The starting design is a 75-residue helical minibinder set against a Gordonibacter response regulator containing a CheY-like receiver domain and an HTH DNA-binding domain. All structures and binding outcomes here are computed, not measured.

Target, possibly just one domain of the protein: MTPAPDAVDARCCALAETCGLTPRECDVLRLLARGRSRLRIGIELGIADDTVKTHVKHLYRKAGVASKQHLLDRLETMPDSLSA

Starting design: SEMRAYLDIAEKADNGEYRSAKAIANEMLRLGVRPTRKMGRELADEARDSAQPRQSEEEARRIAREIIELFKQYQ

Co-folded model of the target and the binder:
């Protein structure tokens, strides 16, 4: 629940809704958007590095991107307010 | 701690802040992180798919290959 989400969080929510991300894929997306490494993501979510890589792979496929830079570029095109 | 320093280095690699494998190895030495071959594989994975707009995919893959090669000297 984010009654006044910041721009990054709003964009992540919009992308997650558009692409049909699972909750865990959305968790990974948020951490990637904040600049966290895959190693750090695994520690924060309590999951193995291979599992993080799998979520990233599925996230990329659902978002139609092939790289982290492509993902972040697409994220920048999302609305930074869900009311907009 | 050594683990925290390594995680910070990995995060910088993921953000495309290193332009060579030597830069990574030098940072590890400076911060007291003892390199291992496994770390090389992890750092290469981070660098290969980095979030650096000014870095081409070819450059990112080249840096990742350099990391693997440089870190072969470690256990």
């Amino acid at each position: 629940m984010t009654p006044a989400p910041d721009a990054v969080d709003a964009r992540c929510c919009a992308l997650a809704e558009t692409c049909g991300l699972t909750p865990r894929e959305c968790d990974v997306l948020r951490l990637l958007a904040r600049g966290r490494s895959r190693l750090r993501i695994g520690i924060e979510l309590g999951i193995a590095d291979d599992t993080v890589k799998t979520h990233v792979k599925h996230l990329y496929r659902k978002a139609g991107v092939a790289s982290k830079q492509h993902l972040l570029d697409r994220l920048e095109t999302m609305p930074d307010s869900l009311s907009a | 701690s050594e683990m925290r320093a390594y995680l910070d280095i990995a995060e910088k690699a993921d953000n495309g802040e290193y332009r060579s494998a030597k830069a990574i190895a030098n940072e590890m030495l400076r911060l007291g992180v003892r390199p291992t071959r496994k770390m090389g594989r992890e750092l290469a994975d981070e660098a290969r798919d980095s979030a650096q707009p000014r870095q081409s995919e070819e450059e990112a893959r080249r840096i990742a290959r350099e990391i693997i090669e440089l870190f072969k000297q470690y256990q």

On the binder's first helix, Tyr6 and Leu7 lie against a patch formed by target Leu39, Arg40 and Ile43. Binder Asp8 pairs with target Arg40, Glu11 with target Arg36, and Asp14 with target Arg38 and Lys68. On the third helix, Asp45 pairs with target Lys53, while Glu46 hydrogen-bonds to the backbone of target Arg38 and Leu39. The following loop reaches target Arg38, Tyr60 and Ser67 to Gln69. Both chains have an Asp49, and all edits are to the binder.

Problem: Assume glycine is introduced in place of Ala51. Is binding predicted to drop?

Solution: Yes, it is predicted to drop sharply. Ala51 sits in the loop and rests on target Lys68, whereas the variant cannot be placed reliably on the target. Losing the methyl group and loosening the backbone may be more than this particular design can absorb. Alanine stays.

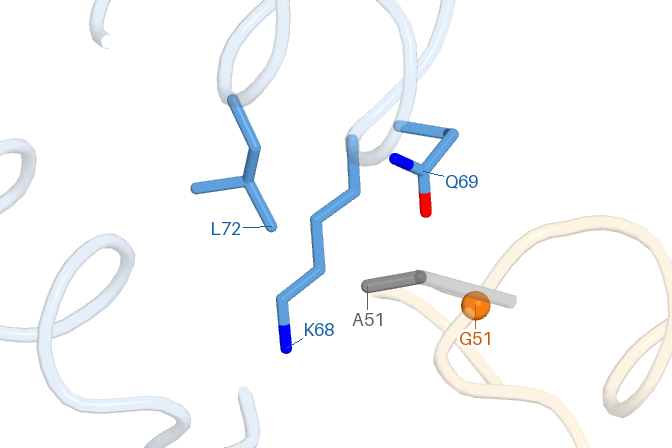
Glycine in place of Ala51 near target Lys68, Gln69 and Leu72, with the old side chain gray, the new residue orange and target residues blue. Each close-up shows one of several predicted models, with close polar atoms joined by dashes; the discussion ignores those that don't recur across predictions.

Problem: Categorise lysine in place of Ala60: affinity-enhancing, affinity-reducing or affinity-neutral?

Solution: Affinity-enhancing, by prediction. Ala60, on the fourth helix, has no lasting contact with the target, and lysine only grazes target Gln69. So light a touch does not explain the gain. This variant becomes the best design so far.

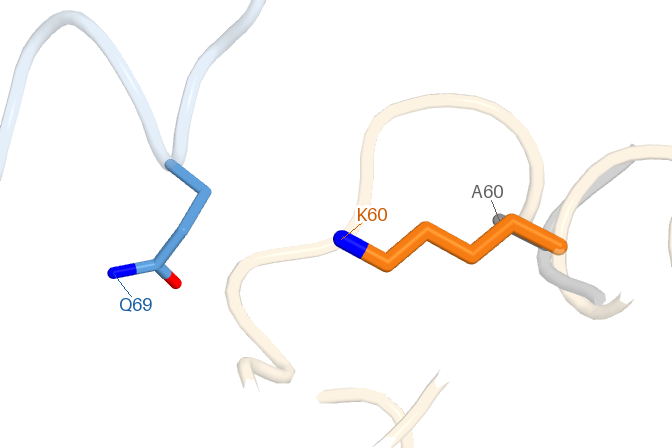
Lysine in place of Ala60, with target Gln69.

Problem: The variant with glutamine in place of Ala10 and the best design so far are predicted to bind about equally. True or false?

Solution: False; the variant is predicted to bind worse. Ala10, on the first helix, just brushes target Ser37 and Leu39. Glutamine presses against both, but binder Leu7 leaves target Ile43, Glu11 leaves target Ser37, and Glu46 loses its hydrogen bond to the target Leu39 backbone. The longer side chain probably wedges the surfaces apart, and alanine is retained.

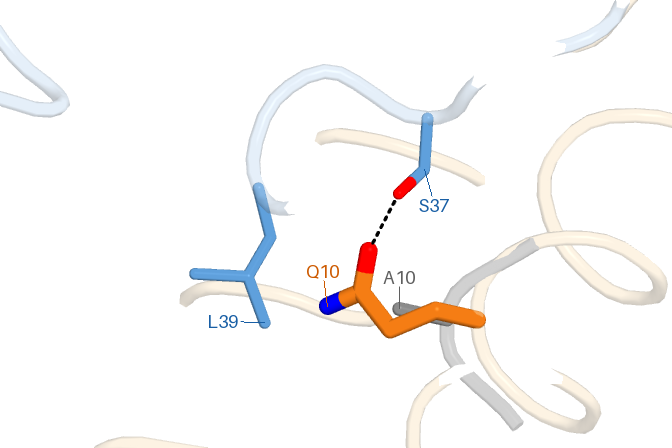
Glutamine in place of Ala10, with target Ser37 and Leu39.

Problem: Is arginine in place of Asp45 expected to increase affinity for the target?

Solution: No; a large decrease is expected. Asp45, on the third helix, forms a salt bridge with target Lys53, and with arginine no dependable bound arrangement emerges. A likely cause is repulsion between the new positive charge and target Lys53 and Arg38. The edit is dropped.

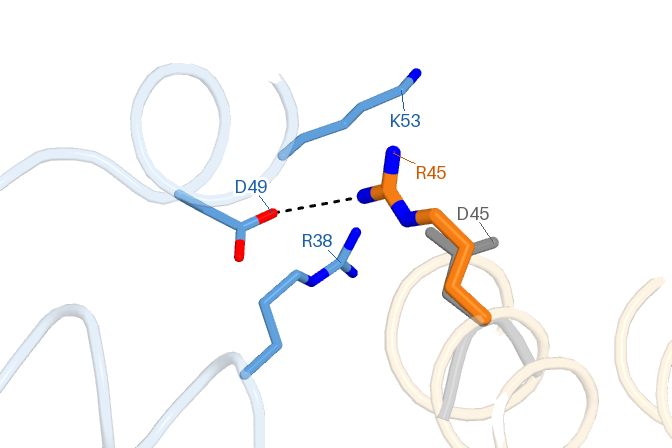
Arginine in place of Asp45, with target Arg38, Asp49 and Lys53.

Problem: Lysine in place of Leu7: keep or toss, binding-wise?

Solution: Toss; predicted binding worsens greatly. Leu7 gives the first helix a nonpolar contact with target Arg40 and Ile43, while the variant's position on the target is uncertain. Lysine presumably covers the isoleucine poorly and brings a like charge close to the arginine.

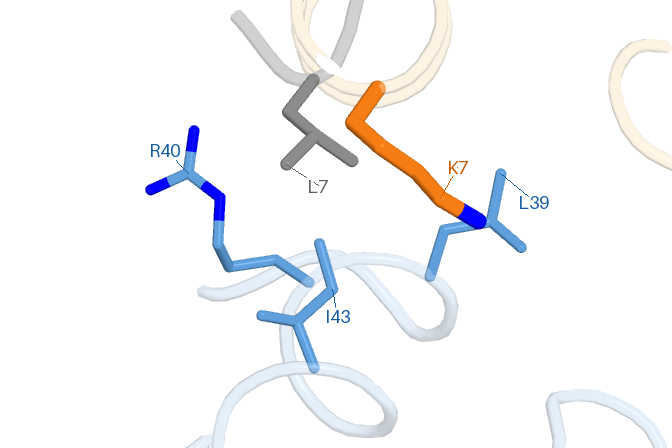
Lysine in place of Leu7, with target Leu39, Arg40 and Ile43.

Problem: The budget covers only variants predicted to improve binding. Does tryptophan in place of Leu7 qualify?

Solution: It doesn't; predicted binding goes down. Tryptophan lies against target Arg40 and Ile43 as leucine does, but binder Glu11, a turn along the helix, loses its packing against target Arg36 and Ser37. The ring may be too bulky to let its neighbours settle, so leucine stays.

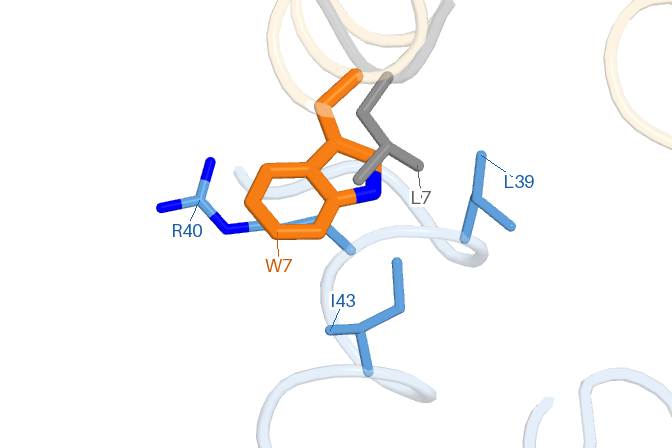
Tryptophan in place of Leu7, with target Leu39, Arg40 and Ile43.

Problem: Assume glutamine is introduced in place of Glu42. Is binding predicted to drop?

Solution: No, it is predicted to stay level. Glu42, on the third helix, leans on target Leu39. Glutamine instead hydrogen-bonds to target Asp49, as its amide allows, while binder Glu11 stops packing against target Arg36. These changes may cancel, or may simply matter little. Glu42 is retained.

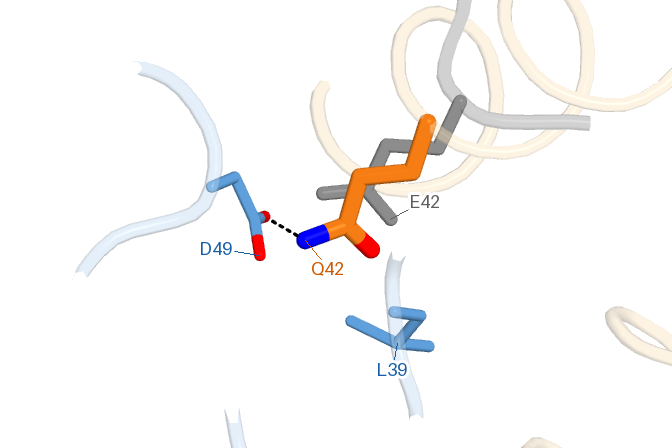
Glutamine in place of Glu42, with target Leu39 and Asp49.

Problem: Categorise tyrosine in place of Asp45: affinity-enhancing, affinity-reducing or affinity-neutral?

Solution: Affinity-neutral, as modelled. The salt bridge to target Lys53 gives way to packing against Arg38 and Lys53, and binder Glu46 and Asp49 gain backbone hydrogen bonds to target Arg38. An aromatic ring along these long side chains apparently compensates for the lost charge pair. This suggests that arginine's trouble here is its positive charge more than its size. Asp45 stays.

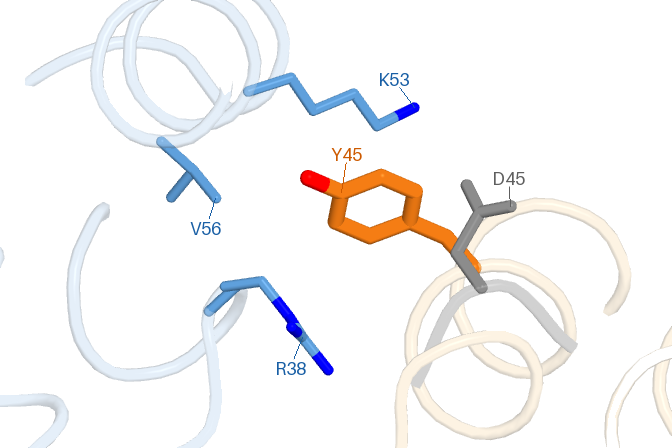
Tyrosine in place of Asp45, with target Arg38, Lys53 and Val56.

Problem: The variant with aspartate in place of Glu11 and the best design so far are predicted to bind about equally. True or false?

Solution: False; the variant is predicted to bind far better. Glu11, on the first helix, touches target Arg36 and Ser37 and forms salt bridges with Arg36 and Arg40. Aspartate keeps those bridges, rests against Arg40, and hydrogen-bonds to both the backbone and side chain of target Ser37. Binder Ala10 also settles onto target Leu39. Being one carbon shorter seems to put the same charge where it can accept hydrogen bonds and let the helix sit closer. This is now the best design so far.

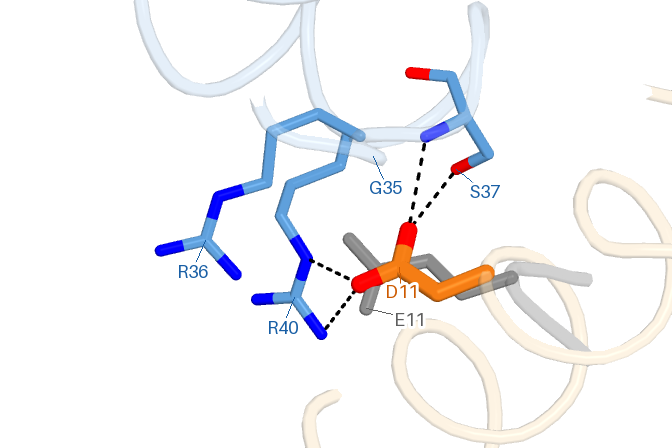
Aspartate in place of Glu11, with target Gly35, Arg36, Ser37 and Arg40.

Problem: Is glycine in place of Gln52 expected to increase affinity for the target?

Solution: No; no real change is expected. This loop residue hydrogen-bonds to target Gln69 through its backbone, which glycine also does. The side chain therefore appears to contribute little. The edit is not carried forward.

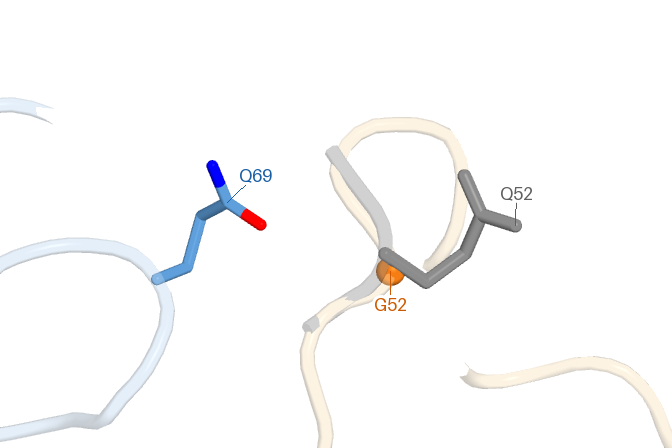
Glycine in place of Gln52, with target Gln69.

Problem: Serine in place of Asp14: keep or toss, binding-wise?

Solution: Keep; predicted binding improves. Asp14, on the first helix, lies against target Ser37 and Lys68 and forms a salt bridge with the lysine. Serine still touches Ser37 and hydrogen-bonds to Lys68 through both its backbone and its hydroxyl, while binder Asp11 gains packing against target Arg36. A compact polar fit seems to matter more here than a charge pair. The variant becomes the best design so far.

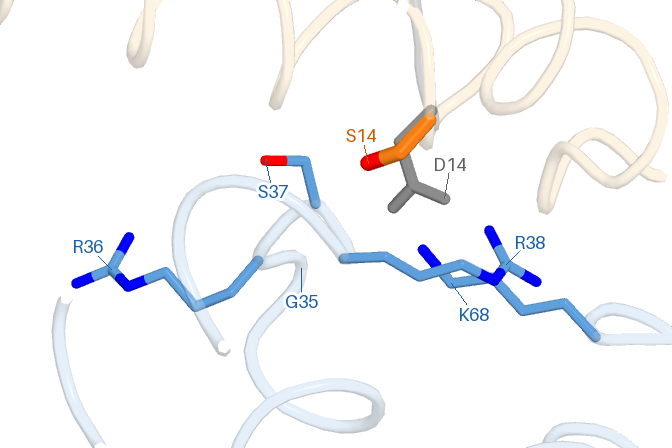
Serine in place of Asp14, with target Gly35 to Arg38 and Lys68.

Problem: Only variants predicted to improve binding fit the budget. Does arginine in place of Glu42 qualify?

Solution: It doesn't; predicted binding is flat. Arginine keeps the contact with target Leu39 and adds a salt bridge to target Asp49, and binder Asn15 comes to rest on target Gly35. However, the new charge sits near target Arg38, which loses its salt bridge to binder Asp49. Gains and losses plausibly balance, and Glu42 stays.

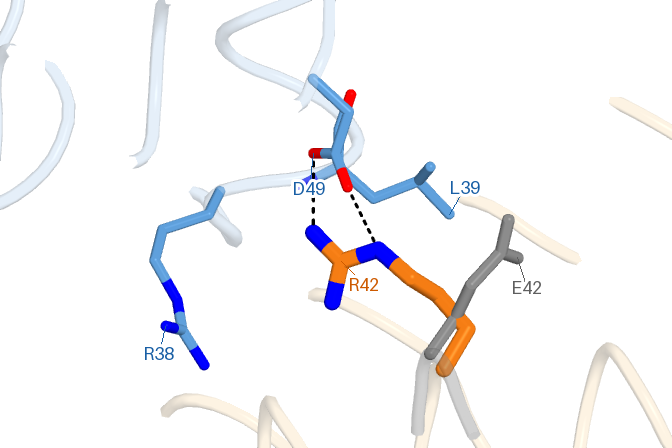
Arginine in place of Glu42, with target Arg38, Leu39 and Asp49.

Problem: Assume asparagine is introduced in place of Ser14. Is binding predicted to drop?

Solution: Yes, it is predicted to drop. Asparagine still touches target Ser37 and hydrogen-bonds to Lys68, adding packing against that lysine and a hydrogen bond to the target Gly35 backbone. Serine's backbone hydrogen bond to Lys68 is gone, however. The contacts do not clearly explain the decline, though both asparagine and aspartate may be larger than this spot prefers. Serine is retained.

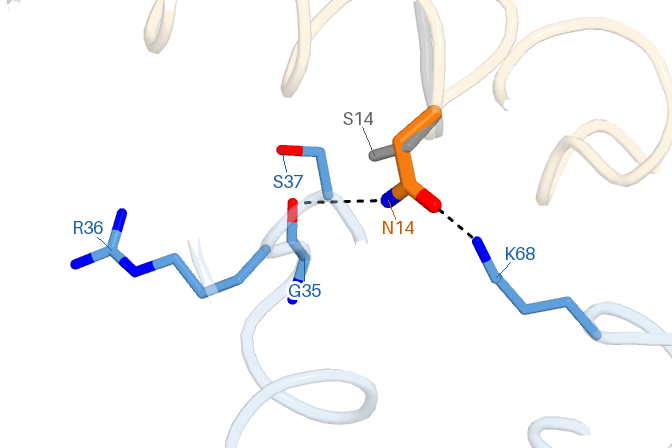
Asparagine in place of Ser14, with target Gly35, Arg36, Ser37 and Lys68.

Problem: Categorise glycine in place of Ala51, now in the design carrying Asp11, Ser14 and Lys60: affinity-enhancing, affinity-reducing or affinity-neutral?

Solution: Affinity-neutral, by prediction. Alanine's packing against target Lys68 is replaced by glancing contacts with Lys68, Gln69 and Leu72, and binder Asn15 gains packing against target Gly35. The same edit is very costly in the starting design, so the edits adopted since may together anchor the binder well enough to tolerate a looser loop. Alanine stays.

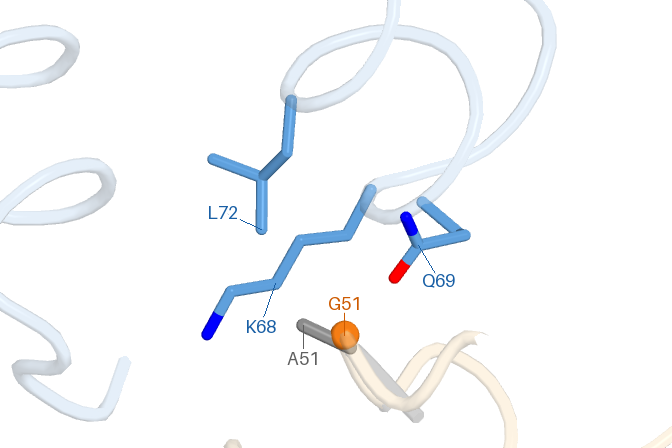
Glycine in place of Ala51, with target Lys68, Gln69 and Leu72.

Problem: The variant with tryptophan in place of Asp11 and the best design so far are predicted to bind about equally. True or false?

Solution: False; the variant is predicted to bind far worse. Tryptophan hydrogen-bonds to the target Gly35 backbone but gives up aspartate's salt bridges to Arg36 and Arg40 and its hydrogen bonds to Ser37. Binder Asp8, Ser14 and Asn15 also lose polar links to target Arg40, Lys68 and Gly35 respectively, and binder Asp45 ends up near the like-charged target Asp49. A large neutral ring evidently disturbs the whole network, so aspartate stays.

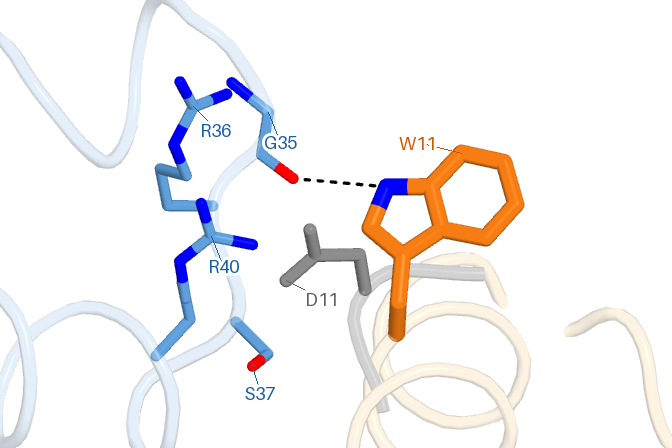
Tryptophan in place of Asp11, with target Gly35, Arg36, Ser37 and Arg40.

Problem: Is isoleucine in place of Glu42 expected to increase affinity for the target?

Solution: No; about the same affinity is expected. Isoleucine leans on target Leu39 just as glutamate does, and making that contact more hydrophobic seems to add nothing. Glu42 is retained.

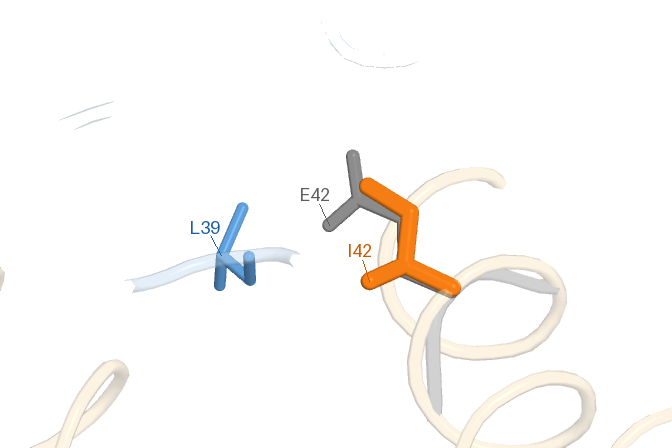
Isoleucine in place of Glu42, with target Leu39.

The best design overall carries lysine in place of Ala60, aspartate in place of Glu11 and serine in place of Asp14. It is predicted to bind far better than the start, and its interface is modelled with confidence.

Final design: SEMRAYLDIADKASNGEYRSAKAIANEMLRLGVRPTRKMGRELADEARDSAQPRQSEEEKRRIAREIIELFKQYQ

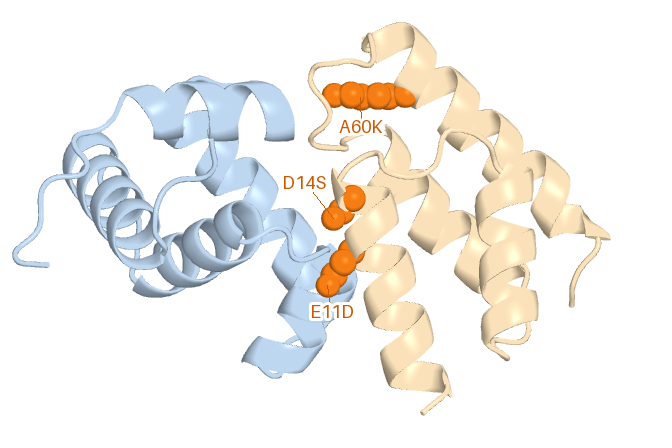
The final complex, with the target pale blue, the binder pale orange and the side chains that differ from the start as orange spheres.

The predictions favor a binder that meets this positively charged surface with closely fitting side chains. On the first helix, that means aspartate at position 11 to engage target Arg36, Ser37 and Arg40, a small polar serine at 14 for target Lys68, a mid-sized nonpolar leucine at 7 beside target Ile43, and a small alanine at 10. Binder Tyr6, Asp8, Glu46 and Asp49 also carry the modelled interface, though no variant tests them.

Lysine is favored over alanine at binder position 60, for unclear reasons. Position 42 accepts varied chemistry, 45 takes aspartate or tyrosine, and 52 can lose its side chain, while alanine is the safer choice at 51. The predictions argue against positive charge at 7 or 45, and against extra bulk at 7, 10, 11 or 14, even when the larger residue makes new contacts of its own.